The target is a YdhG-like domain-containing protein from Bacteroidota: MEDELSPLDAYFAARPEPERSCLHFLRRLILQLDPAMTEAWKYRMPFYYLHGKMFCYLRHHRQYRQPYIGIMEGRRLSHPLLLAEGRARVRILLVDPHQDLDAGTISSILLEARRFYPN

The starting antibody Fv, numbered sequentially along each of VH and VL: VH: QVQLVQSGAEVKKPGSSVKVSCKASGYTSNFYVINWVRQAPGQGLEYLGIILPETGIINYNEKFKGRVTITADKSTSTAYMELSSLRSEDTAVYYCARQEFFVSIKSEPKEVWGQGTMVTVSS VL: DVVMTQSPLSLPVTLGQPASISCRSSQSRLDSESLIERYWFQQRPGQSPRRLIYQISKRSSGVPDRFSGSGSGTDFTLKISRVEAEDVGVYYCMQQMKWLITFGQGTKLEIK

The two are predicted to dock like this:
Amino acid sequence: MEDELSPLDAYFAARPEPERSCLHFLRRLILQLDPAMTEAWKYRMPFYYLHGKMFCYLRHHRQYRQPYIGIMEGRRLSHPLLLAEGRARVRILLVDPHQDLDAGTISSILLEARRFYPN
Amino acid sequence: QVQLVQSGAEVKKPGSSVKVSCKASGYTSNFYVINWVRQAPGQGLEYLGIILPETGIINYNEKFKGRVTITADKSTSTAYMELSSLRSEDTAVYYCARQEFFVSIKSEPKEVWGQGTMVTVSS
Amino acid sequence: DVVMTQSPLSLPVTLGQPASISCRSSQSRLDSESLIERYWFQQRPGQSPRRLIYQISKRSSGVPDRFSGSGSGTDFTLKISRVEAEDVGVYYCMQQMKWLITFGQGTKLEIK
């Protein structure tokens, strides 16, 4: 069998631990928010679409050296964990891969963002 | 600590519908899904569909799409599965199962099954 | 669509001996494998199913350590190091990819 990884799978496989496990977890969490959620390789990063519109993306934060979730409609949310860092619309949620991840908080924030994406 | 109690056995005629309930007792603050699975006599497990009651998101097995309807009532902690246009091959034990959803990476998602509901379709 | 194939379908075992059940997913490519959840379930006679293994190799709470899971690619395996009388029943593998759930056919374990 040819052992060929898509650019998306290669992105998730390339990181050292503990970041690799963290990214795998976030990938699963995002894709399980809604059966209509899709994943694409866009702008050289994983992007997630819901009902044809960009919902969120995963990226590495250079300064914090952590993965983060970029929430496209993030300015419509009010949560102390969301950062703007000069962004007009997008808000980011940093995830510390050295901690046991608070899946409840992450999923609650993303489920609220989901409400902006009607069928 | 959480238990799922399903409604009692039913005998149905072909062409009718059946609605099975699945009531959770006990408390949880975590998100969870309810899966519906059936098992015909002497046969294996067959997935019907899944619901996330918090959002109302549902996914069905394509084999049953159009005949199965899954709903949930958060206020009574009860999920329902309705199967219409019943045939004799729909005779089976119907199970609900609850699984925690969006659990932390180091945590075990809790899982519990109902006792099963026998549905017999005969003329 | 995905088919889960178990082997063997019937497994007579002498008490105290090891048992091994394999499961193969018809999904033929490695891409997106990190999105797949793989499970083993046990159904004792007259009872509801119960989960034994999640995430390929993690034992559920209350499952004896004689049960173990392993696997890579399209194949994964349930092993029982020493079969006991209480292990009689049917064992199912299951794969979940996002919201798509597929069970194997089941393996009936009996004491011979």

All structures and binding outcomes here are computed predictions, and none has been measured.

## Variant 1

Carrying VL S28L + D31I, the binder is predicted to bind about as well as the starting design. Neither CDR-L1 position makes steady contact with the target before or after, so the added hydrophobic surface apparently finds no partner. The start remains the working design.

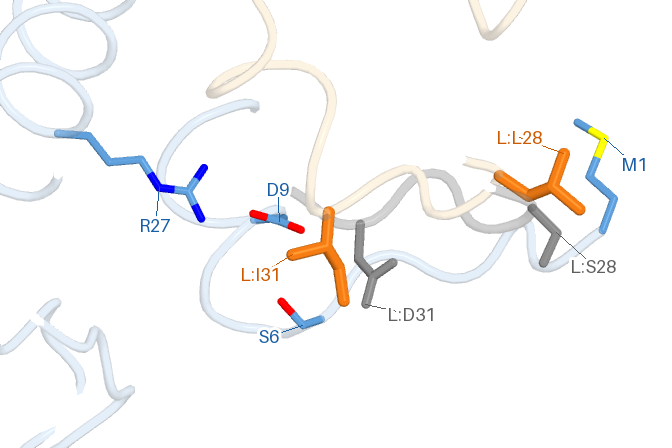
VL S28L + D31I with target M1, S6, D9 and R27, showing old side chains in gray, new ones in orange and target residues in blue. In every panel, a dashed line is a polar contact in that particular model; the text goes by what most predictions agree on, which may be fewer bonds.

## Variant 2

Should VH V103L + VL Q96Y be adopted, the target is expected to be held more weakly. The longer VH L103 reaches target L29, but its neighbour VH F102 loses target L29 and L33 while picking up R28, and VH F101 loses target Q32. VL position 96 only grazes the target either way. The leucine may be crowding the phenylalanines, and both substitutions are dropped.

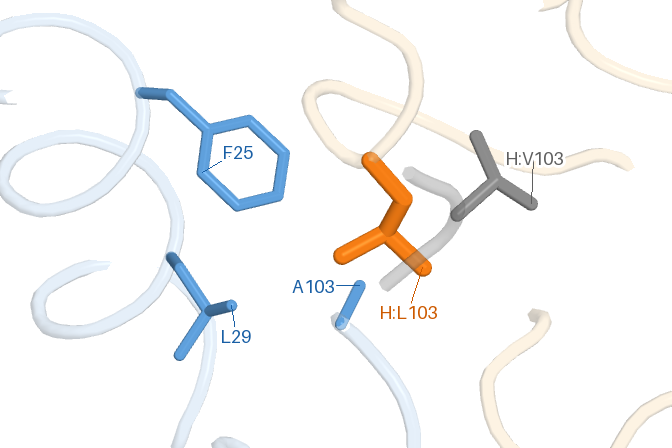
VH V103L with target F25, L29 and A103.

## Variant 3

It would seem that VH F102T + VL L30H + VL K98D leaves predicted affinity far lower, with no reliable pose. Threonine is probably too small to replace VH F102 against target L29, Q32, L33 and S107. VL D98 also brings a negative charge to a position resting on target L31, so the cause is not isolated.

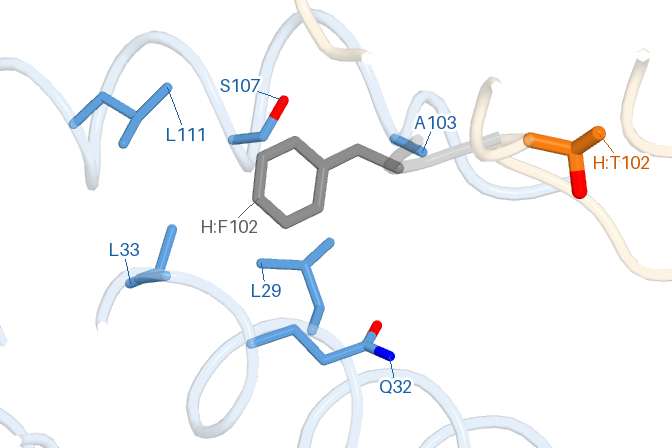
VH F102T laid onto the working design's pose, with target L29, Q32, L33, A103, S107 and L111.

## Variant 4

For VL I36Q + W99M, the affinity forecast is a steep decline from the working design. VL W99 lies against target Q32, D34 and P35 and hydrogen-bonds to the Q32 backbone, while VL I36 has no steady contact. The variant cannot be placed confidently, but losing the broad indole ring is a plausible cause.

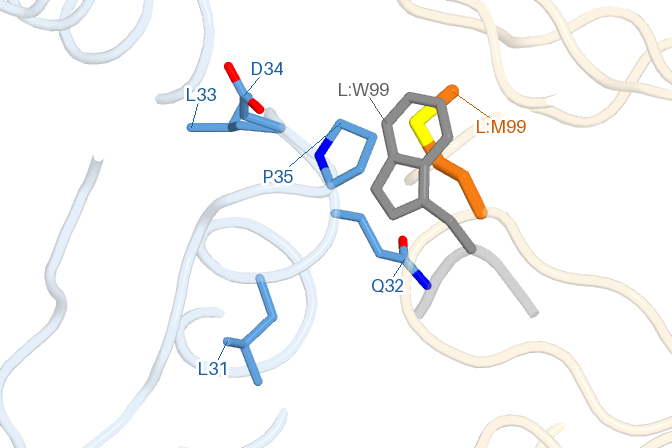
VL W99M with target L31, Q32, L33, D34 and P35.

## Variant 5

Frankly, VH T55W + VH S107K + VL S32R looks like a long step backward in predicted binding. VH T55 sits against target L111, where tryptophan may not fit, and the two serines only brush the target. All three side chains grow, and without a dependable pose their effects cannot be separated.

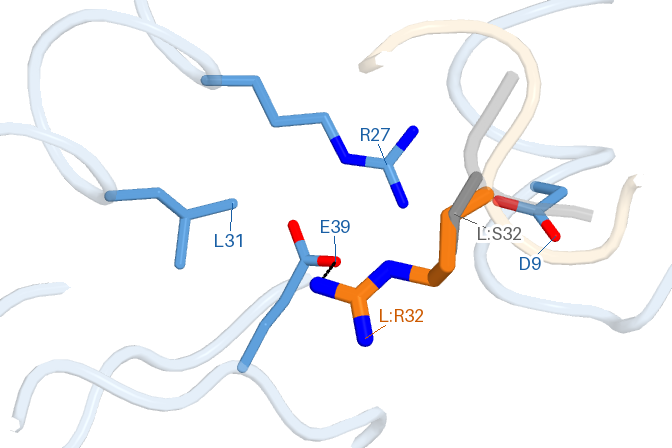
VL S32R with target D9, R27, L31 and E39.

## Variant 6

With VH I57Y + V103M, modelled binding goes sharply down and the pose becomes uncertain. VH I57 fits against target D34, P35 and R114, which may leave too little room for an aromatic ring. Methionine also lengthens VH position 103, as leucine does in variant 2.

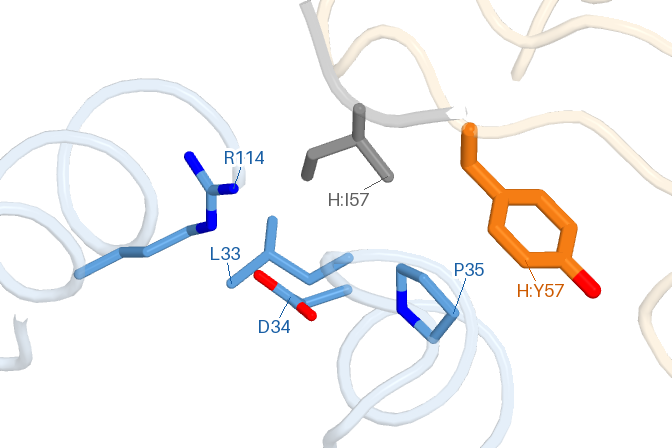
VH I57Y with target L33, D34, P35 and R114.

## Variant 7

Carrying VH I105R + K106R, the binder is predicted to bind better, and this becomes the working design. In CDR-H3, VH R105 keeps target F25 but loses S21 and approaches the like charge of target R28. VH R106 stays against target D100 without the earlier backbone hydrogen bond, while VH S104 gains a bond to the target A103 backbone. Arginine can suit both an aromatic face and an acidic neighbour, but these mixed changes do not clearly explain the gain.

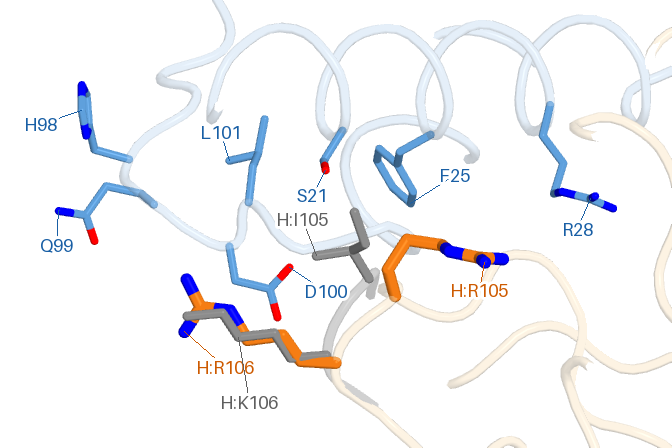
VH I105R + K106R with target S21, F25, R28, D100 and L101.

## Variant 8

Should VL S34D + K98V + W99Y be adopted, the expected hold on the target is far weaker. VL S34 hydrogen-bonds to target H24, R27 and R28, VL K98 rests on target L31, and VL W99 covers target Q32 and P35. No trustworthy pose emerges, though the result fits a need for the tryptophan.

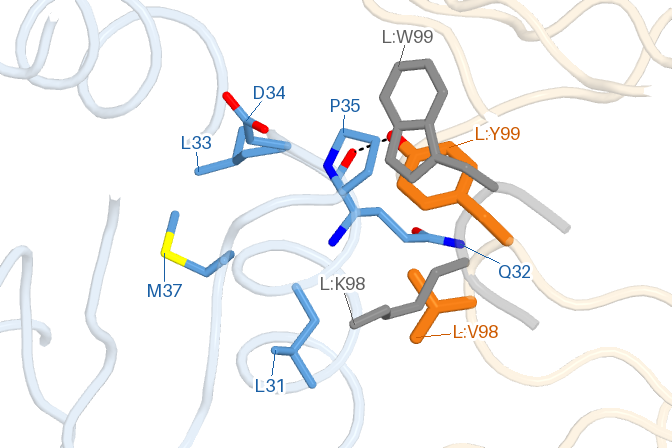
VL K98V + W99Y with target L31, Q32, P35 and M37.

## Variant 9

VH F102R + VL R29K + VL S34T appears to leave computed affinity much lower. The new contacts are uncertain, but arginine would bring a charge into the largely hydrophobic site around target L33. A branched threonine at VL 34 could also disturb the hydrogen bonds to target H24 and R27.

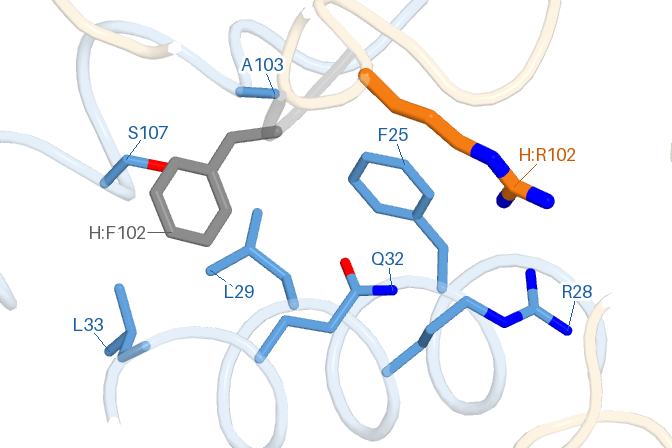
VH F102R with target L29, Q32, L33 and S107.

## Variant 10

For VH T55W + VH F102G + VL S34L, the affinity prediction is a large decline, with no convincing pose. Glycine removes the ring that meets target Q32, L33 and S107, leucine removes the hydroxyl beside target H24, and tryptophan adds bulk at target L111. Any of these could contribute.

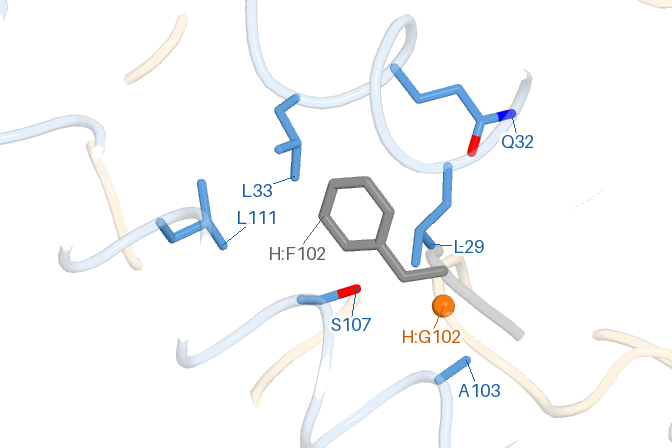
VH F102G with target L29, Q32, L33 and S107.

## Variant 11

Plainly, VH S104F + VL L35D looks like a major setback in modelled binding. VH S104 hydrogen-bonds to the backbone of target L101 and A103, a close approach that phenylalanine may obstruct. Aspartate at VL 35 gives up the leucine surface lying on target R27 and L31. Both explanations are tentative because the pose is unresolved.

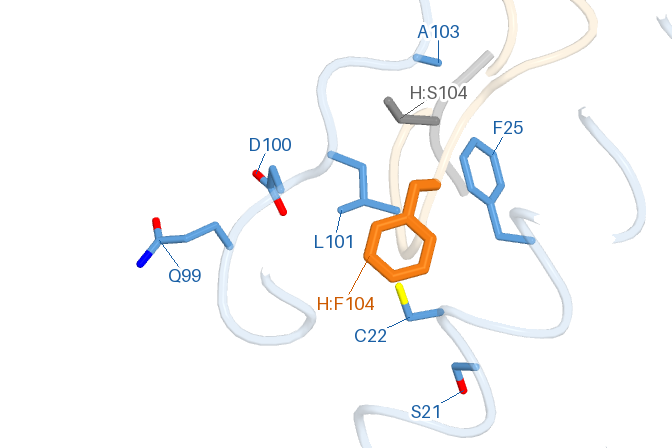
VH S104F with target F25, D100, L101 and A103.

## Variant 12

What VH S104P + VL L35I does to predicted binding is lower it, though less than variant 11 does. Proline touches target A103 but cannot donate the serine's hydrogen bonds, and neighbouring VH R105 loses target F25. Isoleucine keeps target L31 but loses R27, suggesting that shape matters at VL 35. Neither substitution is kept.

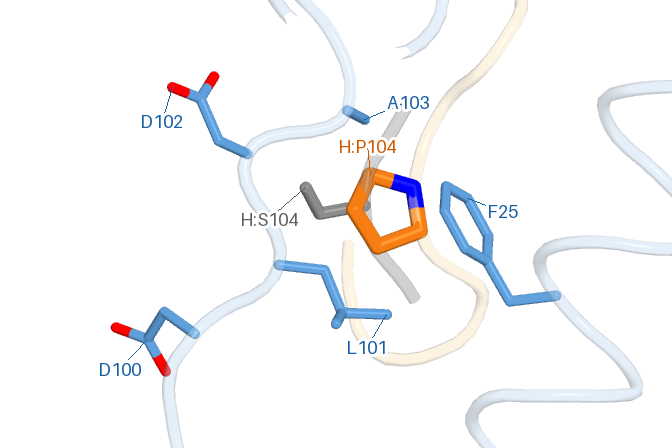
VH S104P with target F25, L101 and A103.

## Variant 13

Carrying VH I57L + VL D31Y, the binder is predicted to bind better than the working design, and both substitutions are carried forward. VH L57 meets the same target D34, P35 and R114, while VL Y31 has no steady contact. Elsewhere, VH R105 gains target S21 and VL K98 regains a hydrogen bond to the target M37 backbone. The contacts at the substituted positions do not explain the improvement.

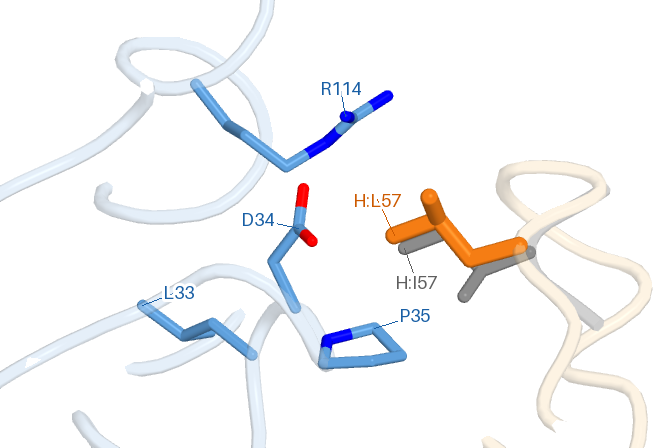
VH I57L with target L33, D34, P35 and R114.

## Variant 14

Should VH R105Q + VH R106T + VL R29K be adopted, the target is expected to be held more weakly. VH Q105 keeps target F25 but loses S21, VH T106 no longer reaches target D100, and VL K29 loses target D3. Reach and positive charge probably help this stretch of CDR-H3, and the arginines stay.

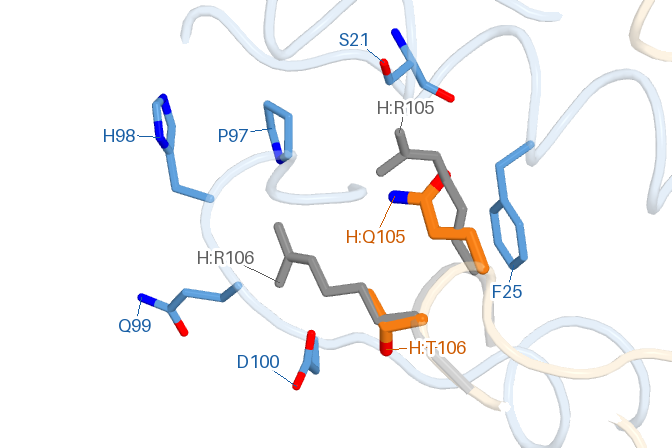
VH R105Q + R106T with target S21, F25 and D100.

## Variant 15

It would seem that VL S32Y + S34Q + K98N leaves predicted affinity about where it is. These positions lose their hydrogen bonds to target R27, H24, R28 and M37, yet VL Q34 still lies against target H24 and VL N98 against target L31. That packing may matter more than the bonds. The working design is unchanged.

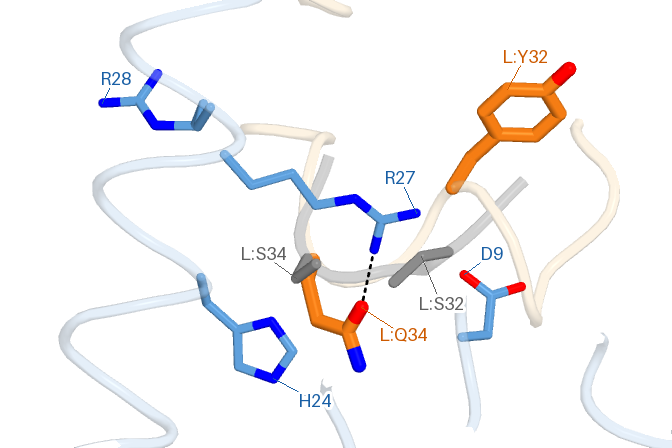
VL S32Y + S34Q with target D9, H24, R27 and R28.

## Variant 16

For VH L57V + VH I58T + VL K98I, the affinity forecast is an improvement over the working design, and all three are adopted. VL I98 keeps target L31 and trades the M37 hydrogen bond for contact with Q32. The smaller VH V57 retains only target P35, while VH T55 takes up target R114 and VH T58 stays marginal.

VH F102 also regains target L29, and VL W99 bonds to the target L31 backbone, although VH S104 loses its hydrogen bonds. A closer fit along this target helix may explain the gain, but no single substitution can be credited.

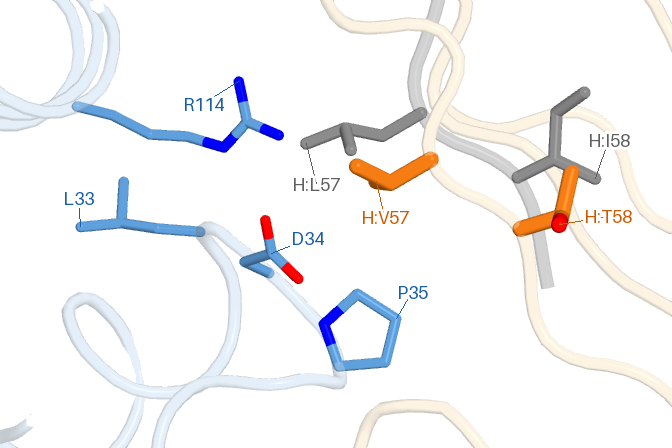
VH L57V + I58T with target L33, D34, P35 and R114.

## The resulting design

Variant 16 is the best overall, with a confidently modelled interface and far better predicted binding than the start. It differs from the start by VH I57V + I58T + I105R + K106R and VL D31Y + K98I.

Its sequence: VH: QVQLVQSGAEVKKPGSSVKVSCKASGYTSNFYVINWVRQAPGQGLEYLGIILPETGVTNYNEKFKGRVTITADKSTSTAYMELSSLRSEDTAVYYCARQEFFVSRRSEPKEVWGQGTMVTVSS VL: DVVMTQSPLSLPVTLGQPASISCRSSQSRLYSESLIERYWFQQRPGQSPRRLIYQISKRSSGVPDRFSGSGSGTDFTLKISRVEAEDVGVYYCMQQMIWLITFGQGTKLEIK

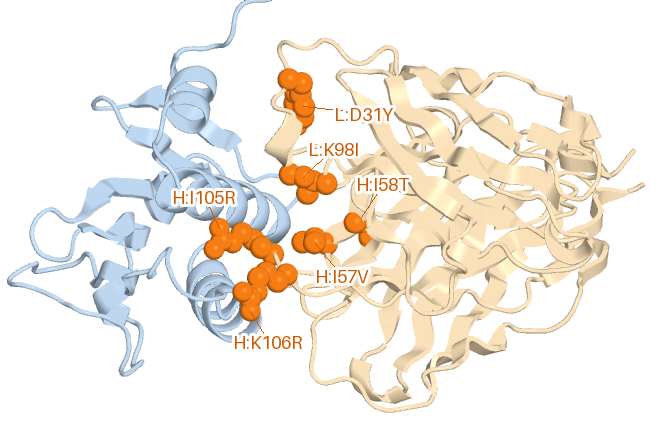
The final complex, with the target pale blue, the binder pale orange and side chains that differ from the start as orange spheres.

## What the target wants

The predictions favor two aromatic anchors: VH F102 against target L29, Q32, L33 and S107, and VL W99 across target Q32, D34 and P35. Every variant replacing either fares far worse, though always alongside other substitutions. Around them, the favored pattern is VH F101 on target Q32, leucine at VL 35 and isoleucine at VL 98 on target L31, and a modest aliphatic residue at VH 57 on target P35. Arginines suit VH 105, against target F25, and VH 106, which forms a salt bridge with target D100 in the final model.

Individual hydrogen bonds seem more negotiable, since those of VH S104 and VL S34 can disappear without a predicted penalty. On the evidence of combined substitutions, the predictions argue against bulky aromatics at VH 55, 57 and 104, proline at VH 104, longer side chains at VH 103, and acidic residues at VL 35 and 98.